The target is a DUF1476 domain-containing protein from an unclassified Rhizobium: MPPHTAALRREPADDVDNDNIRARRNALMAHWAAERLALSAWEIAAYAEMLHAVDHEEPGDADVLRQLKADFAERGVAIDERELESALRTCHKQALRETWCTD

The starting binder is an antibody Fv, made of a heavy-chain and a light-chain variable domain: VH: QVQLQESGPGLVAPSQSLSITCTVSGFSRTFSLENWVRQPPGKGLEWLGMIRSSGRTTYNSALKSRLSISKDNSKSQVFLKMNSLHTDDTARYYCARYTLKNYFYWGQGTTVTVSS VL: DIVLTQSPASLSASVGETVTITCRASGNVDNDLAWYQQKQGKSPQLLVYYASKLADGVPSRFSGSGSGTQYSLKINSLQPDDFGSYYCQHNDDDRFTFGGGTKLEIK

Computed backbone of the complex, before any changes:
Amino acid sequence: MPPHTAALRREPADDVDNDNIRARRNALMAHWAAERLALSAWEIAAYAEMLHAVDHEEPGDADVLRQLKADFAERGVAIDERELESALRTCHKQALRETWCTD
Amino acid sequence: QVQLQESGPGLVAPSQSLSITCTVSGFSRTFSLENWVRQPPGKGLEWLGMIRSSGRTTYNSALKSRLSISKDNSKSQVFLKMNSLHTDDTARYYCARYTLKNYFYWGQGTTVTVSS
Amino acid sequence: DIVLTQSPASLSASVGETVTITCRASGNVDNDLAWYQQKQGKSPQLLVYYASKLADGVPSRFSGSGSGTQYSLKINSLQPDDFGSYYCQHNDDDRFTFGGGTKLEIK
């Protein structure tokens, strides 16, 4: 249902919708990270798949953030954890907008 | 530090199938892609295929019809299966990780001999 | 698909000599090229990545160079431990390929 009205709820964020939103968030985060890690196009797709698999390992975002921190360190790109957290929140907000936006 | 250990059958008859297991041990949190590479005696390295976190695979196009790569994340294992073996499939088989530094990290390899 | 052609296939040299091994790509690989050393009976070991970056622990007498379709591995002042086989490697998207190898033998 279009998220235009006062009757709009967070019901699109039930079990299936939450997983779809997180999959989109993780794809957006993979693109954000890829720019900074200089990943090629095929690597971005593989990275997004990996981030989503990591996200399913335990509740919350801790695994995803640890993965990103390790990968930035491995590639030799300086990043602080605060910046990763901020980027992930921004990607999550964008995934929510994209899920609820009518075309 | 991550370690890769291949385990295979040693000797296999022609026309049969080859199954090799790569066990990944040690701590690794970095992005990597699991690959299989083989080397016939006295010859060069031949890439066989890759498997992604999702389970999607990419194969050497010349061998694609005979290859299957799979994984069991709960056991940290990657599997190679090759059907319809020929004596030319005699080789040392390696599992190898492709890392964010854009190169392979290799296991020690396991030798498979295809012979009657 | 990108094909990597190494030359020479075999090379004999003496300790102390300088040798150069080449890897020609059938198309531009944009410096996405690695070199491995394989000693007899052992797994390949990384020497150079991204065409010219030395891997950790590799002696500075090894160097990689090149661009586009032409790449080289140079070994100055050959040591006894340098004899073995050398391979270049590239990935074109999600497909990986190796050169045919160069066997470096003691003269």

The site is mostly helical. One stretch of the target presents Trp42, Ala46, Tyr47, Glu49 and Met50, and another presents Gln67, Ala70, Asp71, Glu74 and Arg75. The starting antibody covers this mix of greasy and charged side chains mainly with its heavy-chain loops, while light-chain CDR3 rests against target Trp42. Residues are numbered sequentially along each chain. Every structure and outcome here comes from a model's prediction, and none from an experiment. Each variant is compared with its parent, the best design so far.

The first variant combines heavy-chain F31M and light-chain D93M. The phenylalanine lies against target Ala46, Tyr47 and Met50, and the aspartate against Trp42. Versus the parent, this is probably a far weaker binder. The model cannot place it reliably. Losing a broad ring from a hydrophobic patch is a plausible cause, though either substitution could be responsible.

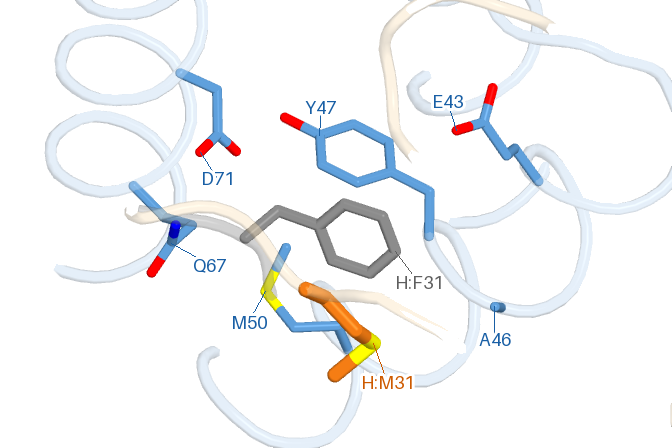
Heavy-chain F31M near target Ala46, Tyr47 and Met50, with the old side chain gray, the new one orange and target residues blue. The close-ups each come from a single predicted structure, whose polar contacts are dashed; some don't hold up in repeat predictions, and the text doesn't count them.

Heavy-chain R52K and S53V both alter CDR2. The arginine touches target Ala46 and forms a salt bridge with Glu49, while the serine meets Met50. Were the binder to take on both, the predicted result would be a large loss of binding. No dependable complex emerges. Lysine may lack arginine's reach, or branched valine may crowd a spot sized for serine.

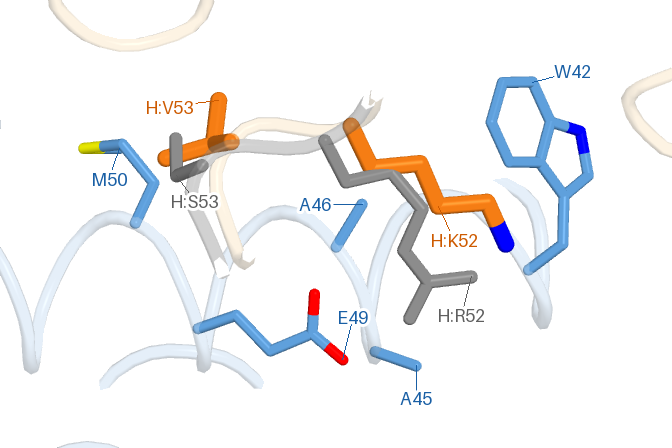
Heavy-chain R52K and S53V, laid onto the parent's pose, near target Ala46, Glu49 and Met50.

Heavy-chain R29K and L33I sit in CDR1. The arginine lies along target Arg66, Gln67 and Ala70, and the leucine touches Trp42. This form is predicted to grip the target more tightly, and it becomes the parent. The lysine keeps a backbone hydrogen bond to target Gln67 but no longer presses on Arg66, which may ease repulsion between positive charges. The isoleucine stays on target Trp42, which trades contacts with heavy-chain Met50 and light-chain Asp93 for ones with light-chain Asp32 and Asn91. Heavy-chain Tyr98 also gains a hydrogen bond to target Glu43. Neither substitution can be credited alone.

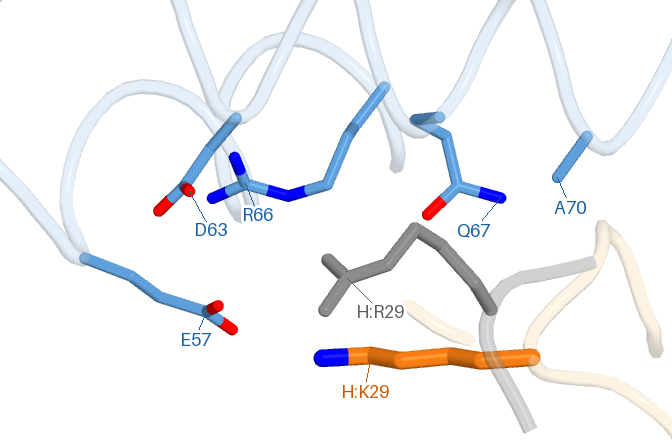
Heavy-chain R29K near target Arg66, Gln67 and Ala70.

Next are heavy-chain Y98F and light-chain D30G. The tyrosine touches target Trp42 and hydrogen-bonds to Glu43, while the aspartate has no lasting contact. Predicted binding is improved, and both substitutions are carried forward. The phenylalanine rests on target Glu43, suggesting that the ring can serve without its hydroxyl, and the glycine stays out of contact. Light-chain Asp32 gains a hydrogen bond to target Ser40, and target Arg75 swaps its bond with heavy-chain Asn102 for packing against heavy-chain Leu100. Which substitution drives this is unclear.

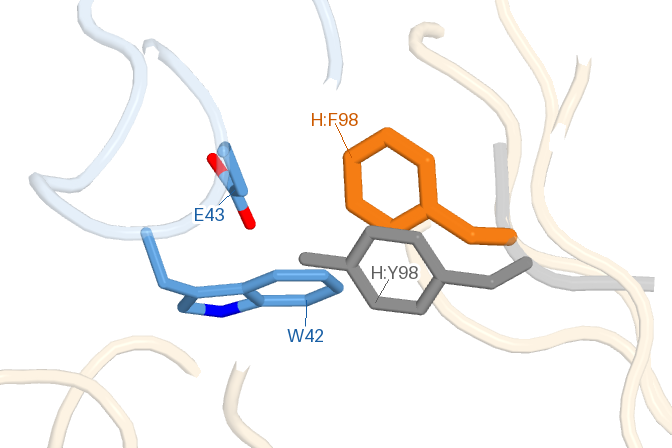
Heavy-chain Y98F beside target Trp42 and Glu43.

Heavy-chain S32H replaces a CDR1 serine that makes no consistent contact with the target. The prediction: a probable improvement in binding, making this the new parent. The histidine makes no consistent contact either, so the contacts do not explain the gain. It may help shape the loop, since both its neighbors touch the target.

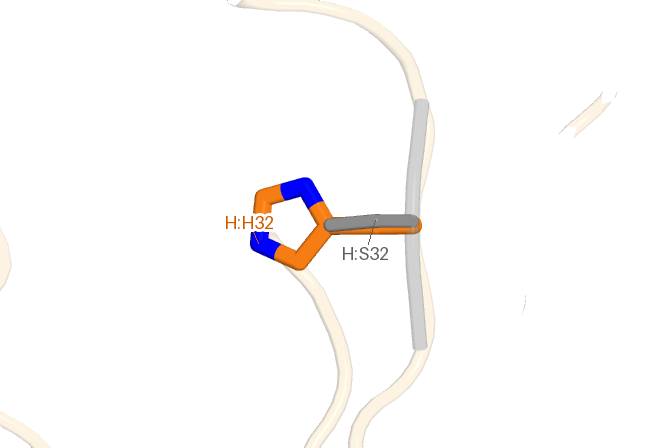
Heavy-chain S32H, with no target residue close enough to draw.

Light-chain D32E and N91L change two residues that lean on target Trp42. The aspartate also hydrogen-bonds to target Ser40 and Trp42, close to the like charge of Glu43. Predicted affinity falls relative to the parent, which stays in place. Glutamate keeps both hydrogen bonds and leucine still touches the tryptophan, so the contacts offer no clear explanation. The bulkier pair may simply fit less well.

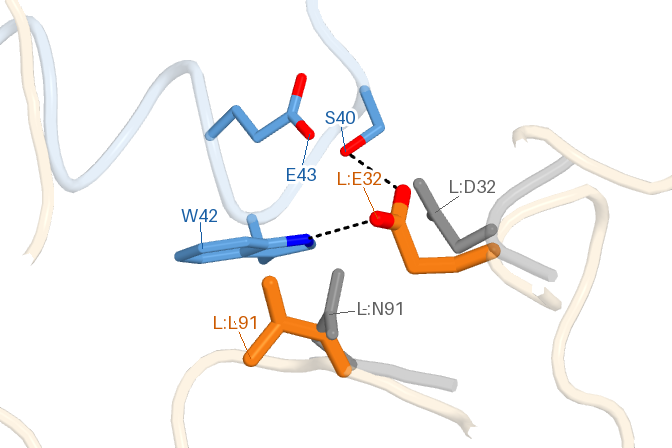
Light-chain D32E and N91L with target Ser40, Trp42 and Glu43.

Heavy-chain F31Q and L100H make two hydrophobic positions more polar. The phenylalanine now covers target Glu43, Ala46, Tyr47 and Met50, and the leucine lies against Asp71, Glu74 and Arg75. This variant is probably a much weaker binder than the parent. Its placement is uncertain, but polar groups are costly to bury and may be poor replacements at either spot.

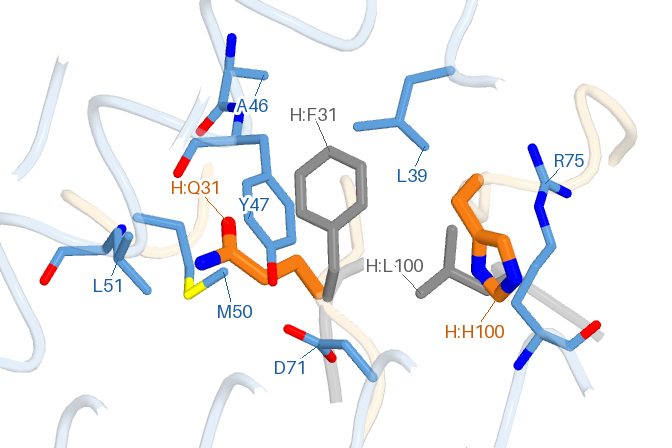
Heavy-chain F31Q and L100H, laid onto the parent's pose, near target Tyr47, Met50, Asp71 and Arg75.

Heavy-chain K29L comes with light-chain D32M. The lysine has a backbone hydrogen bond with target Gln67, and the aspartate bonds to Ser40 and Trp42. Adopting both would be expected to cause a steep loss of binding. The model finds no convincing arrangement. Methionine cannot reproduce the aspartate's hydrogen bonds, which makes it a suspect, although the leucine may contribute.

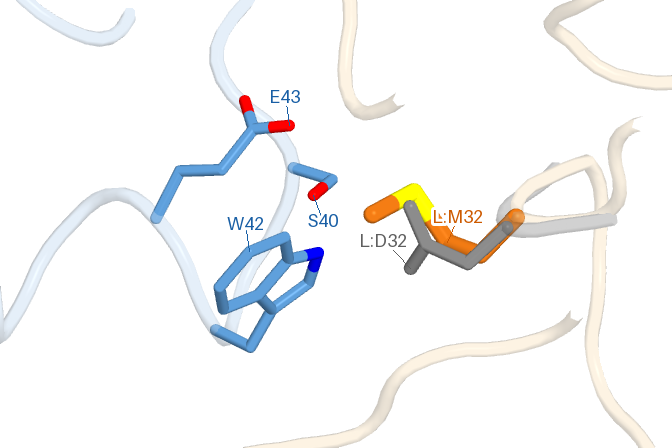
Light-chain D32M, laid onto the parent's pose, near target Ser40, Trp42 and Glu43.

Heavy-chain F31I changes only the ring that sits on target Glu43, Ala46, Tyr47 and Met50. This form is predicted to grip far less tightly, and it has no well-defined position on the target. Isoleucine is hydrophobic too, so greasiness alone seems insufficient. The patch probably needs a flat aromatic ring, a reading that also fits the methionine and glutamine variants.

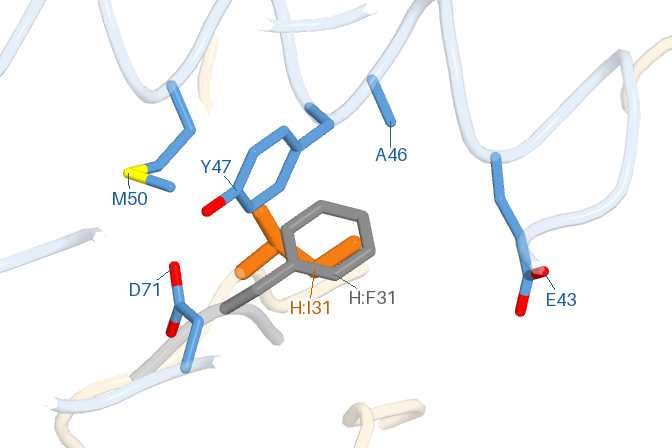
Heavy-chain F31I among target Glu43, Ala46, Tyr47 and Met50.

Heavy-chain I33L and S54Y restore the starting leucine and enlarge a CDR2 serine. The isoleucine touches target Trp42, and the serine hydrogen-bonds to Glu49. Predicted binding is severely impaired, with no trustworthy structure to inspect. The starting design accommodates leucine, so the bulky tyrosine is the likelier cause, though the reversion may cost something too.

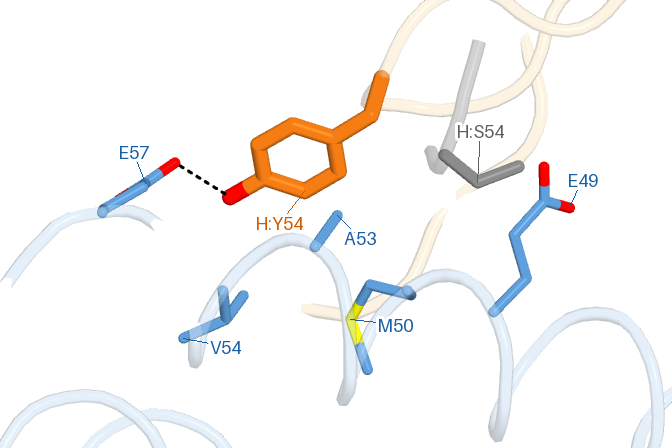
Heavy-chain S54Y near target Glu49, Met50 and Ala53.

Light-chain D32N and Y50F remove a charge and a hydroxyl. The aspartate hydrogen-bonds to target Ser40 and Trp42, and the tyrosine to Glu43 and Arg75. The prediction: a probable impairment, and a large one. The asparagine only grazes its former partners, and the phenylalanine loses steady contact altogether. Both roughly preserve shape, so the exact polar groups appear to matter at one or both positions.

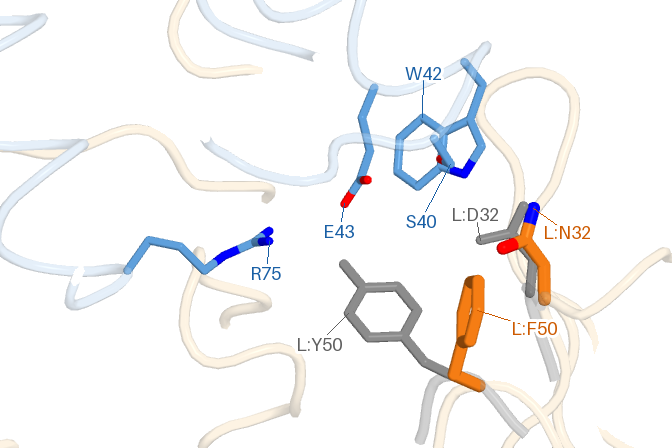
Light-chain D32N and Y50F with target Ser40, Trp42, Glu43 and Arg75.

Heavy-chain S54E and L100R each introduce a charge. The serine bonds to target Glu49, and the leucine nestles against Asp71, Glu74 and Arg75. Computed affinity falls sharply, and the model settles on no reliable complex. Repulsion could act at either place, since the new glutamate would sit by target Glu49 and the new arginine by target Arg75.

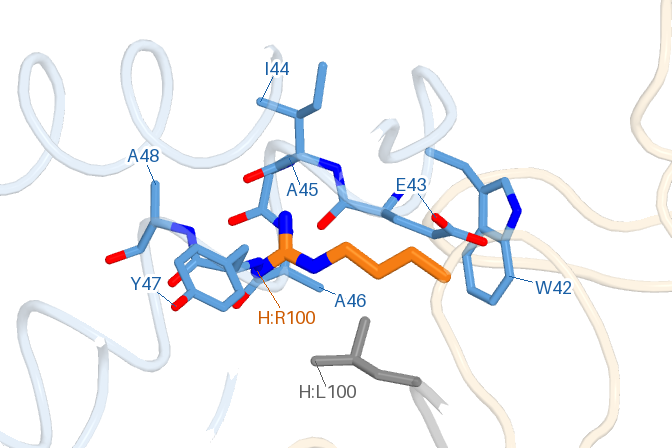
Heavy-chain L100R, laid onto the parent's pose, with target residues Trp42 through Ala48.

Heavy-chain S53D and L100F replace the serine on target Met50 and the leucine on Asp71, Glu74 and Arg75. Against the parent, this is probably a far weaker binder. The aspartate still meets target Met50, while the phenylalanine shifts to Leu39 and Tyr47, keeping a backbone bond to Arg75. A charge against methionine may be costly, as may giving up the leucine's packing.

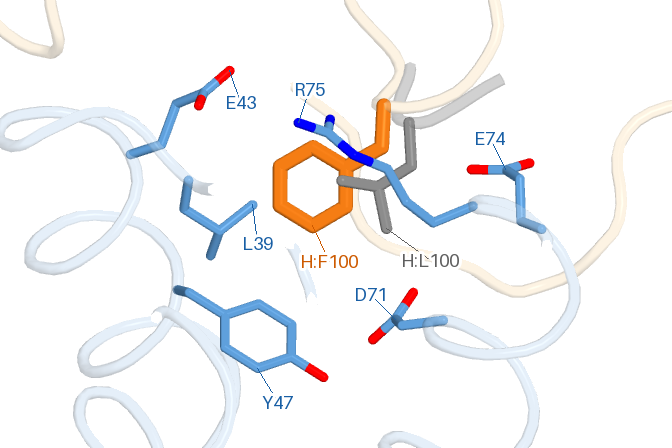
Heavy-chain L100F near target Leu39, Tyr47, Glu74 and Arg75.

Heavy-chain L100Q is paired with light-chain N91M. The leucine contacts target Asp71, Glu74 and Arg75, and the asparagine flanks Trp42. Taking on both would bring a large predicted loss of binding. The new contacts cannot be read with confidence. Leucine may suit the carbon stems of its charged neighbors better than glutamine does, but the methionine could also be at fault.

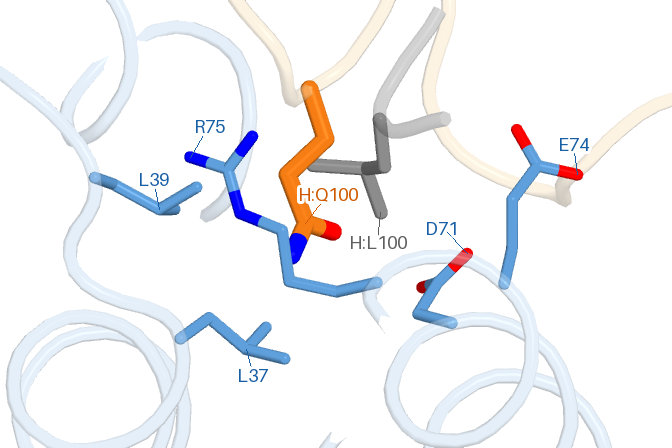
Heavy-chain L100Q, laid onto the parent's pose, near target Asp71, Glu74 and Arg75.

Heavy-chain T30N and S53K span CDR1 and CDR2. The threonine touches target Ala70, Asp71 and Glu74, hydrogen-bonding to the last, and the serine touches Met50. This form is expected to hold the target much less tightly. The asparagine keeps the hydrogen bond but loses target Asp71, while the lysine adds contact with Val54 and a salt bridge to Glu57. Those additions apparently fail to offset lost packing or the strain of a longer side chain.

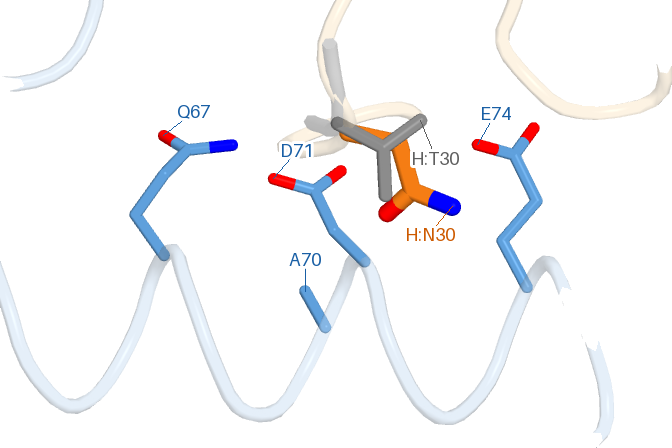
Heavy-chain T30N beside target Ala70, Asp71 and Glu74.

Heavy-chain S54R replaces the serine that sits against target Glu49 and hydrogen-bonds to it. Predicted affinity drops far below the parent's. Despite its complementary charge, the arginine leaves target Glu49 and rests on Ala53, and light-chain Asp32 loses its bond to target Trp42. Together with the tyrosine and glutamate variants, this suggests that the position needs a short hydrogen-bond donor.

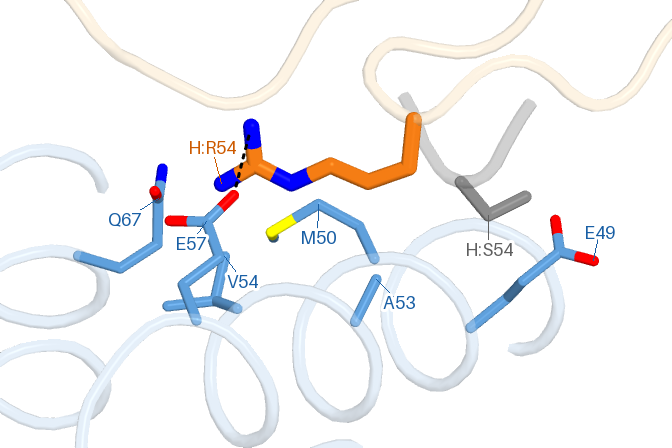
Heavy-chain S54R near target Glu49, Ala53 and Glu57.

Heavy-chain I33E and R52Y change the isoleucine on target Trp42 and the arginine on Ala46. In the model, binding is greatly impaired. The antibody docks differently, with the tyrosine on target Arg89 and the glutamate near the like charge of Asp61. Putting a charge into the hydrophobic contact with target Trp42 may undermine the original arrangement, as may removing the arginine.

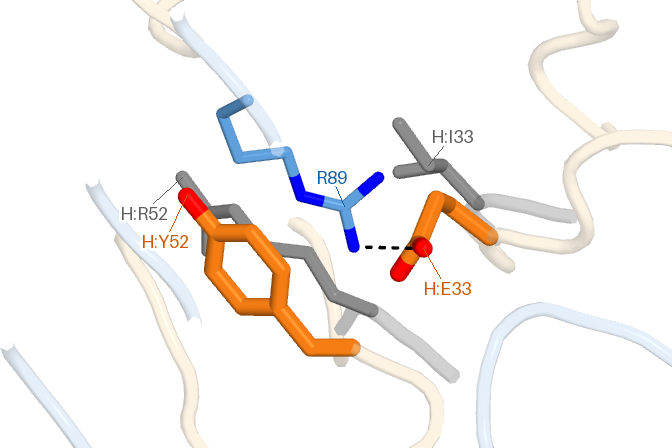
Heavy-chain I33E and R52Y with target Arg89, the parent laid onto the variant's pose.

Light-chain Y50N shortens the side chain that hydrogen-bonds to target Glu43 and Arg75 and lies against the latter. The prediction: a probable large impairment. The asparagine makes no stable contact with the target. Since phenylalanine also loses contact here, the position seems to need both the ring's reach and the hydroxyl at its tip.

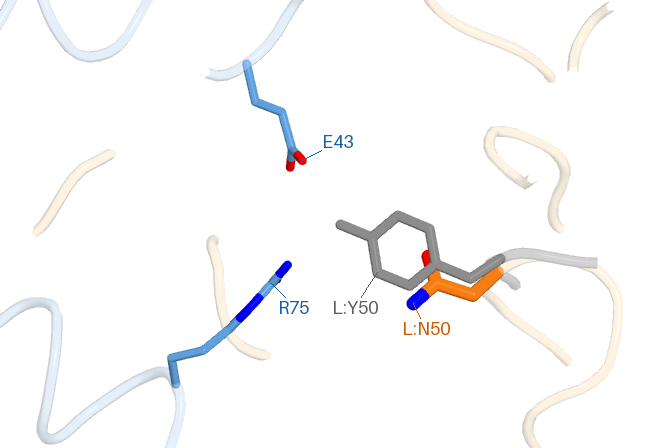
Light-chain Y50N beside target Glu43 and Arg75.

The best design overall carries heavy-chain R29K, S32H, L33I and Y98F, plus light-chain D30G. It is predicted to bind far better than the starting antibody, and its interface is modelled with confidence.

Its sequence is: VH: QVQLQESGPGLVAPSQSLSITCTVSGFSKTFHIENWVRQPPGKGLEWLGMIRSSGRTTYNSALKSRLSISKDNSKSQVFLKMNSLHTDDTARYYCARFTLKNYFYWGQGTTVTVSS VL: DIVLTQSPASLSASVGETVTITCRASGNVGNDLAWYQQKQGKSPQLLVYYASKLADGVPSRFSGSGSGTQYSLKINSLQPDDFGSYYCQHNDDDRFTFGGGTKLEIK

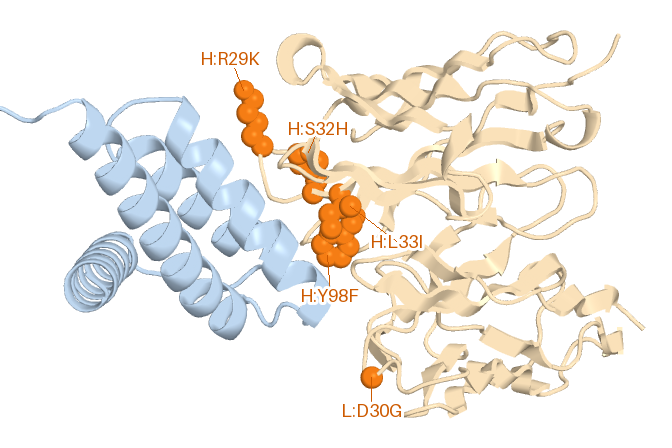
The whole final complex, with the target pale blue, the binder pale orange and side chains that differ from the start as orange spheres.

For this target, the predictions favor hydrophobic contacts bordered by well-placed hydrogen bonds. Heavy-chain Phe31 supplies an aromatic ring for the patch around target Tyr47 and Met50. Target Trp42 is enclosed by hydrophobic heavy-chain Ile33 and Phe98 and by compact, polar light-chain Asp32 and Asn91. Target Glu49 takes a hydrogen bond from small heavy-chain Ser54 and a salt bridge from heavy-chain Arg56, while light-chain Tyr50 links target Glu43 and Arg75. Heavy-chain Thr30 and Leu100 cover the helix around target Asp71 and Glu74, and histidine is favored at heavy-chain position 32 despite making no steady contact.

The clearest things to avoid, each shown by a single substitution, are removing the ring of heavy-chain Phe31, putting a long side chain in place of heavy-chain Ser54 and shortening light-chain Tyr50. Paired substitutions argue more tentatively against replacing heavy-chain Arg52, Ser53 or Leu100, or light-chain Asp32 or Asn91. Although the site is rich in charged residues, the predictions favor a close fit and intact hydrogen bonds over adding charges to match them.